# Minibinder design against GatB/YqeY

The target was a GatB/YqeY protein from Mycobacteriaceae, possibly a single domain of it.

Target sequence: MTEPATTWRETLRAQLLTARKQRDQTRVSALRCALSAIDNAETPDAETPDAQIPRETAPVVTPDGAIAGAGSGLGSTEVARRQLTDAQIRALLRAEVDERLRAAEQLEDNGAEERAAAVRSEADVLTAVLADGSAPG

The site was mostly helical and rich in charge. One side ran from target S29 and R32 to D39 and N40. The other included the acidic E96, E99 and E122, the basic R100, R102 and R115, and the uncharged A103, Q106 and L107.

Starting binder, with 71 residues in three helices: SLSLEEHLFRALKRYFKEQGITDLSEEYIRRLARRADRRYGRNFKRYLPLEEWYNDPSLYILVRKAIRRLQ

Predicted starting complex, target first:
């Protein structure tokens, strides 16, 4: 029916709008990062290992010219678009939570308590997002 | 108006210094900043207005991602 990323973006954008109206900059920052993480996962850099040249660049048939390699180029454009499953989106958002919790611990160890509290508050926002949005349609 | 790559370069230098890592060349750090900008920069800029980059925890988190994932 509806792609999981579309549903997740709609939810996150709605919460982002509410957070902007409330001037809740911590929530704004966390929700913005969640949206960015989803977009990054859908359009990875060309340096991503999964974009390696497949063996089909070596032609299966060597006819009169080197034209055989040109027919295999059509598949490479689909690597630029990834359709994420709900499980994959939850996993990347959980990684955003974990990143922030590790950062908060390091900041606390360094005595940067205000920065640690800000980062931990963002992790709480994302944890609540995961708790709310876990049910598939 | 500094580019996101330049902000990342400066933030990475600061982060490494805070960790006591002072033996990395500026060339290495700038290469890491460029990779981070290429991997994450397009979507980071989409959602964060330029005037908010300096004080937002998002840049710090991006630096940590670059170090963990792109080195």
């Amino acid at each position: 029916m509806t792609e999981p990323a579309t549903t997740w973006r709609e939810t996150l954008r709605a919460q982002l709008l509410t957070a902007r109206k409330q001037r809740d900059q911590t929530r704004v920052s966390a929700l913005r990062c969640a949206l960015s993480a989803i977009d990054n996962a859908e359009t990875p850099d060309a340096e991503t290992p999964d974009a390696q040249i497949p063996r089909e660049t070596a032609p299966v048939v060597t006819p009169d010219g080197a034209i055989a390699g040109a027919g295999s180029g059509l598949g490479s454009t689909e690597v630029a678009r990834r359709q994420l499953t709900d499980a994959q989106i939850r996993a990347l958002l959980r990684a955003e939570v974990d990143e922030r919790l590790r950062a908060a611990e390091q900041l606390e160890d360094n005595g940067a308590e205000e920065r640690a509290a800000a980062v931990r508050s963002e992790a709480d926002v994302l944890t609540a997002v995961l708790a709310d949005g876990s049910a598939p349609g | 108006s500094l580019s996101l790559e330049e902000h990342l370069f400066r933030a990475l230098k600061r982060y490494f210094k805070e960790q006591g890592i002072t033996d990395l060349s500026e060339e290495y750090i700038r290469r890491l900043a460029r990779r981070a900008d290429r991997r994450y920069g397009r979507n980071f800029k989409r959602y964060l207005p330029l005037e908010e980059w300096y004080n937002d925890p998002s840049l710090y988190i991006l630096v940590r991602k670059a170090i963990r994932r792109l080195q």

All structures and outcomes here came from computation, and none was measured in a laboratory. A script chose the swaps, which are all in the binder. Each variant was compared with its parent, the best design up to that point.

## 1. L48→Y

Binder L48, in the loop after helix 2, rested against target R32. Tyrosine here was predicted to be highly advantageous, and the variant became the parent. Y48 kept the R32 contact and hydrogen-bonded to the target backbone at S29 and C33. Elsewhere, binder Y47 gained a hydrogen bond to target R13, and binder R39 reached target T48. Tyrosine probably suited the spot because its ring can lie along an arginine while its hydroxyl reaches polar atoms that leucine cannot engage.

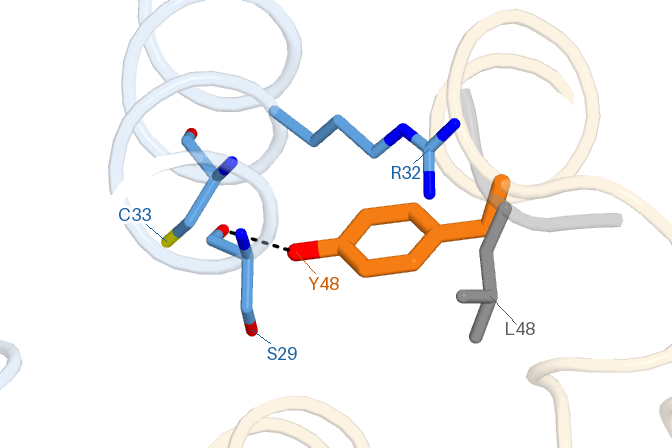
L48→Y beside target S29, R32 and C33, with the old side chain in gray, the new one in orange and target residues in blue. These views use one predicted model apiece and draw its polar contacts as dashes; some don't hold up in repeat predictions, and the text doesn't count them.

## 2. R39→P

In helix 2, binder R39 lay against target T48. The swap was predicted to be severely damaging and was dropped. The variant could not be placed on the target with confidence. Proline lacks the backbone NH that a helix needs, so it may have distorted helix 2.

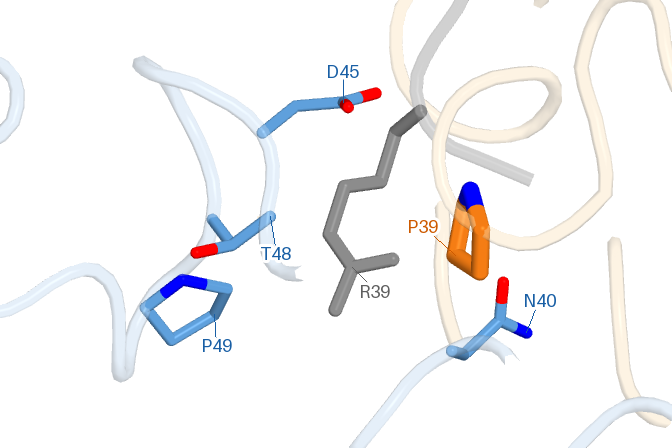
R39→P near target N40, D45, T48 and P49, with the variant laid onto the parent's pose.

## 3. W53→E

Binder W53, a loop residue, had no consistent contact with the target. Glutamate was predicted to be advantageous and was carried forward. E53 formed a salt bridge with target R32, plausibly helping by giving that positive charge a partner. Binder Y48 now bonded to target S29 itself in place of its backbone, binder Y60 met target A103, and the R39 contact with target T48 disappeared.

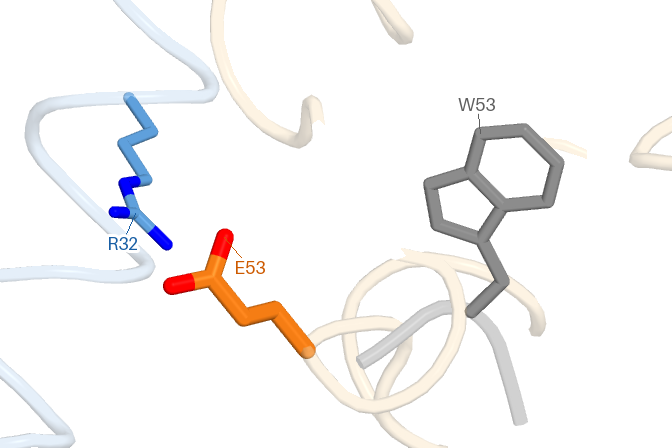
W53→E beside target R32, with the old binder laid onto the new pose.

## 4. L8→M

Binder L8 in helix 1 made no lasting target contact. The prediction for methionine was severely damaging, so the parent stayed. M8 did not engage the target either. Binder P57 gained contact with target V119, while E53 lost its salt bridge to target R32. Any effect was presumably indirect, and the contacts do not explain its size.

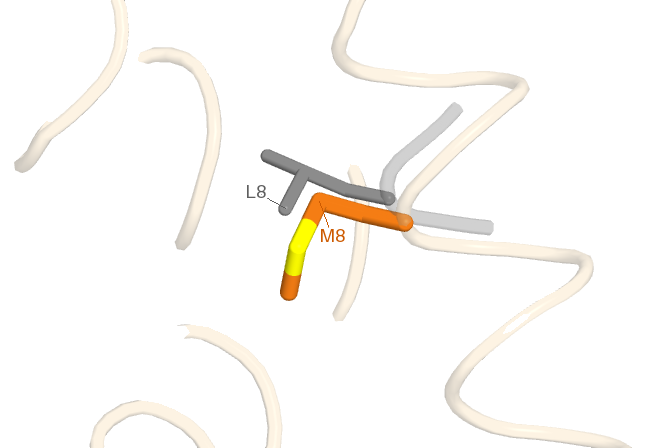
L8→M, with no target residue close enough to be drawn.

## 5. E18→Y/R39→Y/P57→Y/S58→Y

Binder E18 had a salt bridge with target R115, and S58 a hydrogen bond to target S29. R39 grazed target N40, and P57 skimmed target A118, V119 and E122. Together the tyrosines were predicted to be very damaging and were discarded. No reliable pose emerged. Lost polar pairs or crowding by the rings could have been responsible, but no single swap could be blamed.

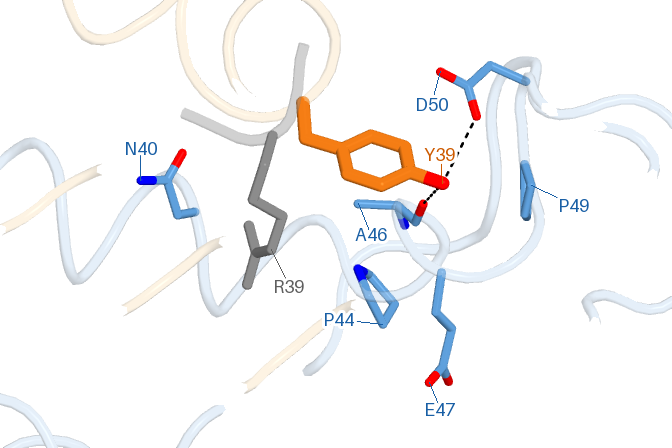
R39→Y near target N40, P44, A46, E47, P49 and D50.

## 6. Y40→L

Binder Y40 in helix 2 only brushed target N40. Leucine was predicted to be strongly damaging and was not kept. L40 touched N40 just as lightly, while binder Y48 and K65 gained contact with target S29 and E99, respectively. These changes do not account for the result.

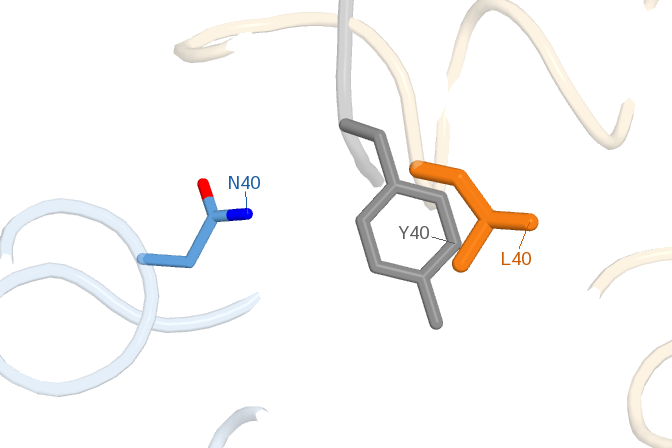
Y40→L beside target N40.

## 7. Y15→N/Y40→H/I61→F/L70→I

Binder Y15 lay against target Q106 and hydrogen-bonded to it, Y40 brushed target N40, and I61 rested on target E99 and R100. L70 had no regular partner. This set was rejected, with a strongly damaging predicted effect.

The pose moved. H40 bonded to target N40, F61 contacted target R100, A103 and V119, and I70 reached target I53. However, N15 left the interface, and binder Q19 also lost its bond to Q106. Giving up those bonds may have mattered, though the swaps were not separated.

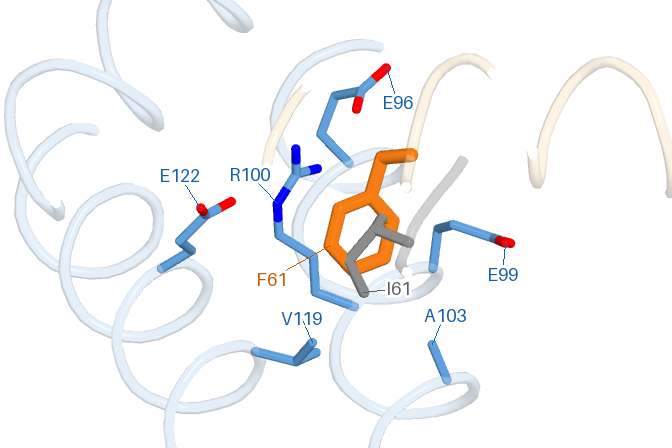
I61→F among target E96, E99, R100, A103, V119 and E122.

## 8. N55→D

Binder N55, in the loop before helix 3, was in marginal contact with target S29. Aspartate was predicted to be tolerated, with essentially no change, and the parent was retained. D55 hydrogen-bonded to S29, but binder Y48 lost its own bond there, and the new negative charge sat near target E122. Gains and costs may have cancelled.

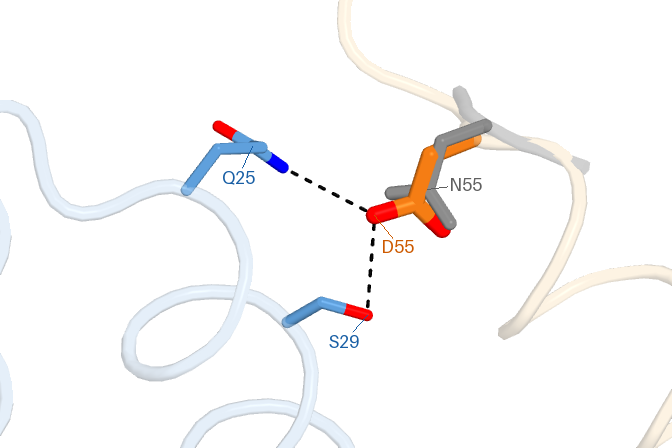
N55→D near target Q25 and S29.

## 9. R14→D

Binder R14 in helix 1 lay against target R115 despite their shared positive charge. Reversing the charge was predicted to be damaging, and the swap was set aside. D14 made no steady target contact, and binder Y60 lost a hydrogen bond to target Q106. Aspartate was probably too short to reach R115, so it gave up the arginine's contact without earning a salt bridge.

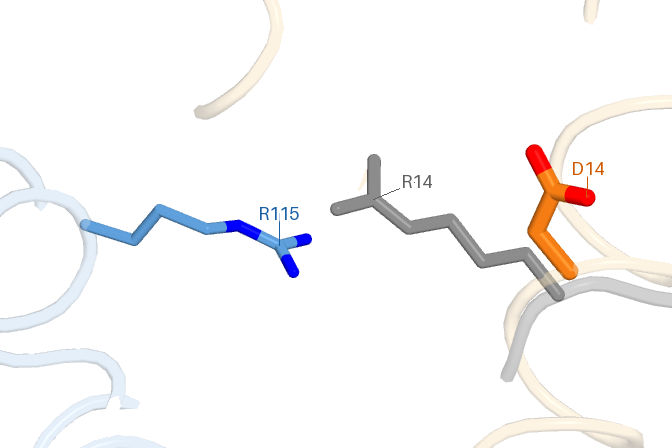
R14→D near target R115.

## 10. F44→M/E53→K/P57→D/R64→E

Binder F44 grazed target S36, E53 paired with target R32, and P57 skimmed target A118, V119 and E122. R64 formed a salt bridge with target E99, lay over A103 and bonded to Q106. The combination was predicted to be severely damaging and went no further. Its placement on the target was uncertain. K53 and E64 would each face a like charge where a salt bridge had been, a plausible but unisolated cause.

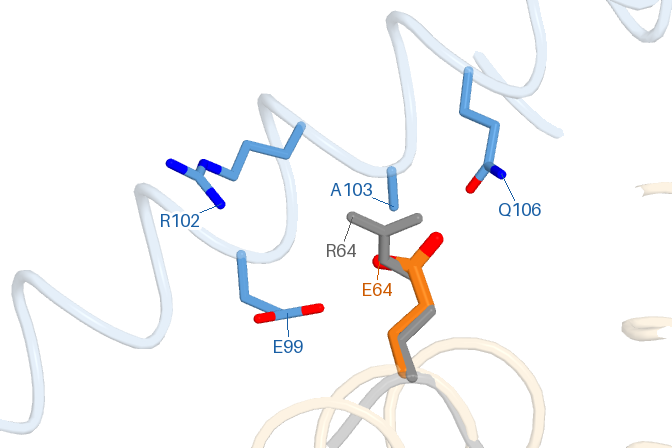
R64→E near target E99, R102, A103 and Q106, with the variant laid onto the parent's pose.

## 11. R46→E

Binder R46 in helix 2 formed a salt bridge with target D39. A heavily damaging effect was predicted for glutamate, leaving the parent in place. E46 had no stable target contact. The acidic D39 probably favored a positive partner and repelled a negative one.

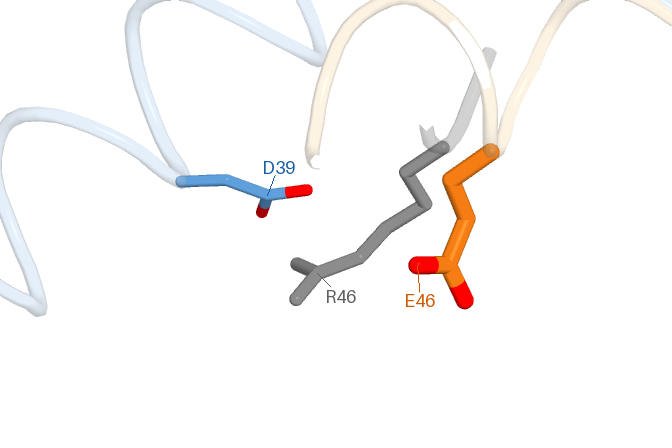
R46→E near target D39.

## 12. P57→N

Near the start of helix 3, binder P57 lightly touched target A118, V119 and E122. Asparagine was predicted to be damaging and was not adopted. N57 settled against V119, but binder D56 lost its salt bridge to target R115, and Y48 its bond to target S29. Proline's rigidity may have helped position the helix start and the preceding loop.

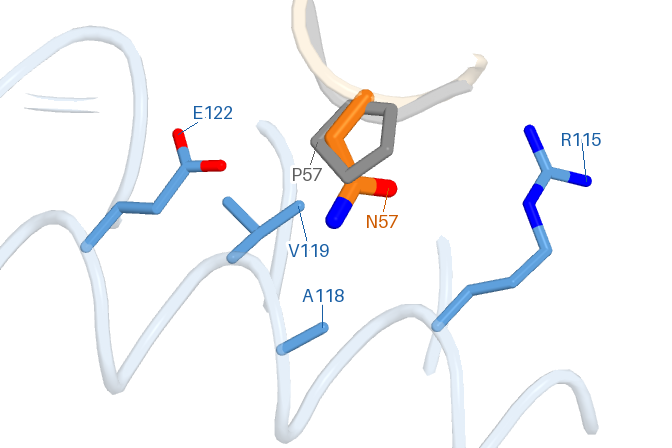
P57→N near target R115, A118, V119 and E122.

## 13. R39→A/Y47→L/R64→K/R68→L

Binder R39 grazed target N40. Y47 nestled among target R32, L35, S36 and D39, with hydrogen bonds to R13 and D39 and a backbone bond to R32. R64 and R68 both paired with target E99, and R64 also met A103 and Q106. These swaps were predicted to be highly damaging and were abandoned. The modelling found no dependable pose. Leucine can supply neither Y47's hydroxyl nor R68's charge, so both sides of the interface may have suffered, in unknown proportions.

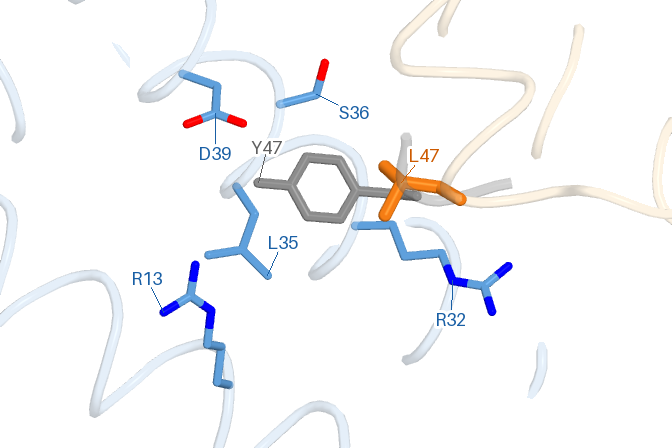
Y47→L among target R13, R32, L35, S36 and D39.

## 14. Y40→R

Binder Y40 still had only its faint contact with target N40. Arginine was predicted to be very damaging, and the parent stood. R40 held no target contact. Since leucine also fared badly, the tyrosine may have supported the binder's own structure.

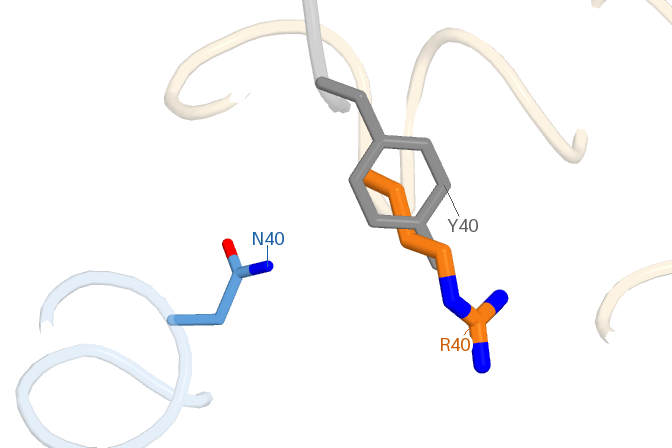
Y40→R near target N40.

## 15. L8→M/L50→S/N55→D/D56→E

Binder L8 and L50 had no steady target contacts, N55 grazed target S29, and D56 paired with target R115. In combination the swaps were predicted to be advantageous, and all four entered the new parent.

E56 kept the salt bridge and also lay along R115, while D55 bonded to S29 and sat near target E122. M8 and S50 stayed out of contact. Binder E53 gained packing against target R32, although Y48 and Y60 lost their bonds to target S29 and Q106. Glutamate's extra reach may have helped, but it was not tested alone. On their own, L8→M had been strongly damaging and N55→D neutral, so context appeared to matter.

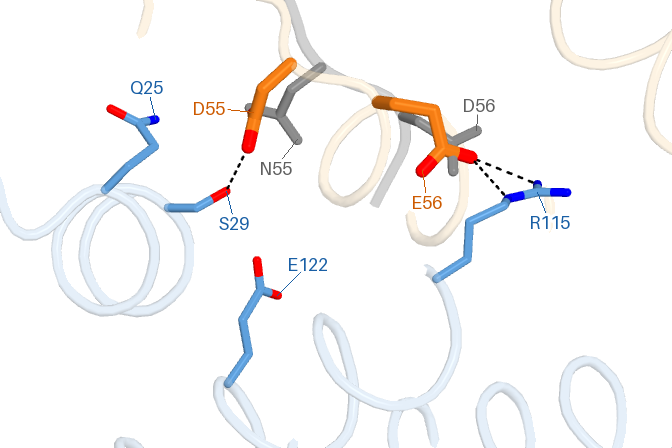
N55→D and D56→E near target Q25, S29, R115 and E122.

## 16. Y40→N

In the new parent, binder Y40 again just brushed target N40. The prediction for asparagine was damaging, so tyrosine remained. The new side chain grazed target N40 and D45, and the pose shifted. Binder E52 replaced E53 as the partner of target R32, and Y60 regained its bond to target Q106. The shift fitted a possible structural role for Y40.

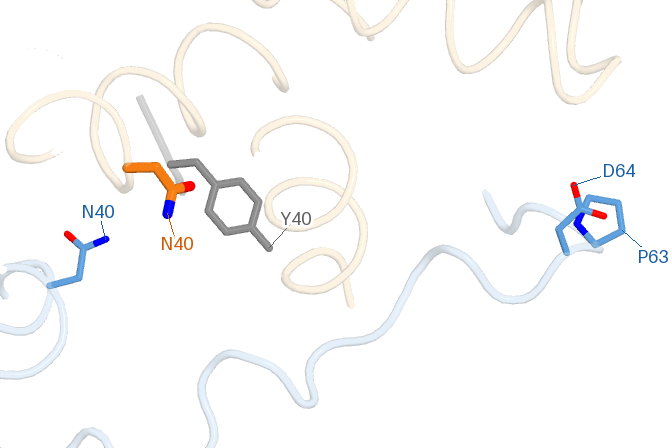
Y40→N near target N40, P63 and D64.

## 17. Y40→F/Y48→S/I61→K/R68→K

Binder Y40 brushed target N40, Y48 rested against target R32, I61 covered target E99 and R100, and R68 paired with E99. The group was predicted to be severely damaging and was discarded. No trustworthy pose was obtained. Serine removed the ring beside R32, and K61 would bring positive charge near R100. Either could have contributed, and the result did not show whether phenylalanine alone could replace Y40.

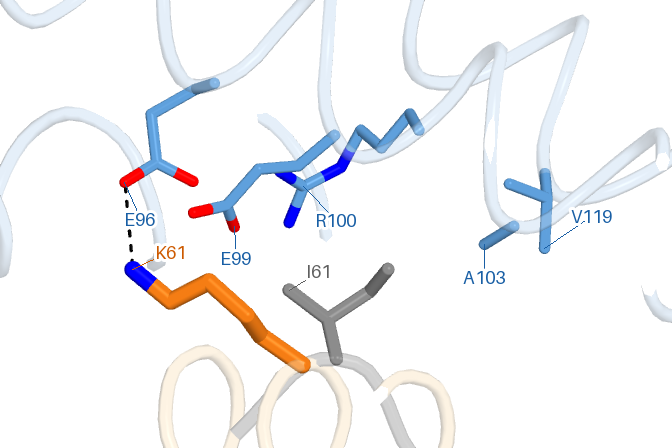
I61→K near target E96, E99, R100, A103 and V119.

## 18. Q19→N/N43→G/E53→D/D55→I

Binder Q19 bonded to target Q106, and N43 lay against target D39 and N40, bonding to the latter. E53 paired with target R32, and D55 bonded to target S29. Predicted to be strongly damaging, this variant did not replace the parent.

The binder shifted. N19 only grazed Q106, D53 merely brushed target Q25, and I55 lost contact, while G43 made backbone hydrogen bonds to target S36 and N40. Shortened or nonpolar side chains probably could not maintain the polar pairs, though no one swap was isolated.

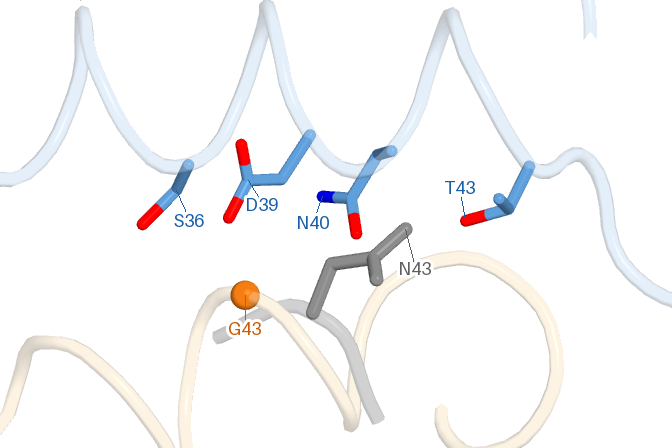
N43→G near target S36, D39, N40 and T43.

## The final design

The best design was variant 15, which carried L8→M/L48→Y/L50→S/W53→E/N55→D/D56→E. It was predicted to be far better than the start, and its interface was modelled with confidence.

Final sequence: SLSLEEHMFRALKRYFKEQGITDLSEEYIRRLARRADRRYGRNFKRYYPSEEEYDEPSLYILVRKAIRRLQ

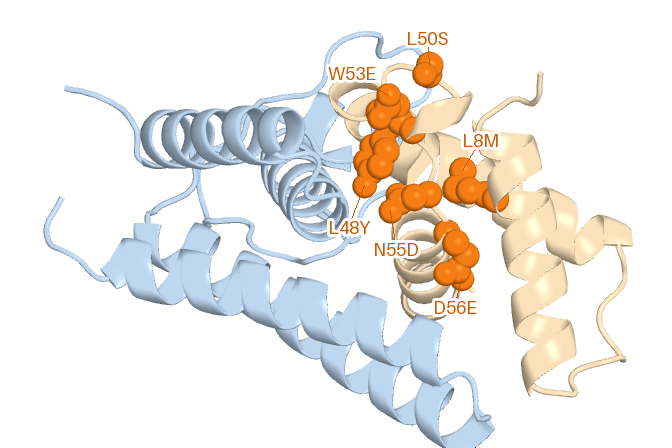
The final complex, with the target in pale blue, the binder in pale orange and side chains that differ from the start as orange spheres.

## What the target favored

The clearest predicted preferences surrounded target R32 and D39. R32 favored an aromatic ring at binder position 48 and a glutamate at 53, while D39 favored the positive R46. Binder Y47 spanned both target residues and reached R13, and N43 bonded to target N40. Those last two binder residues were changed only alongside others, so their individual importance was less certain.

On the other side, the favored model set binder R64, K65 and R68 against target E96 and E99, with I61 and Y60 packing against target R100 and L107, respectively. Target R115 took the acidic E18 and E56. Hydrogen bonds joined binder Y15, Q19 and R64 to target Q106, and binder D55 and S58 to target S29.

The predictions argued against reversing the charge of a salt bridge, shortening side chains that reach polar partners, and putting proline into helix 2. They also favored keeping binder Y40 and P57 despite their light contacts, and R14 despite its like-charged neighbor.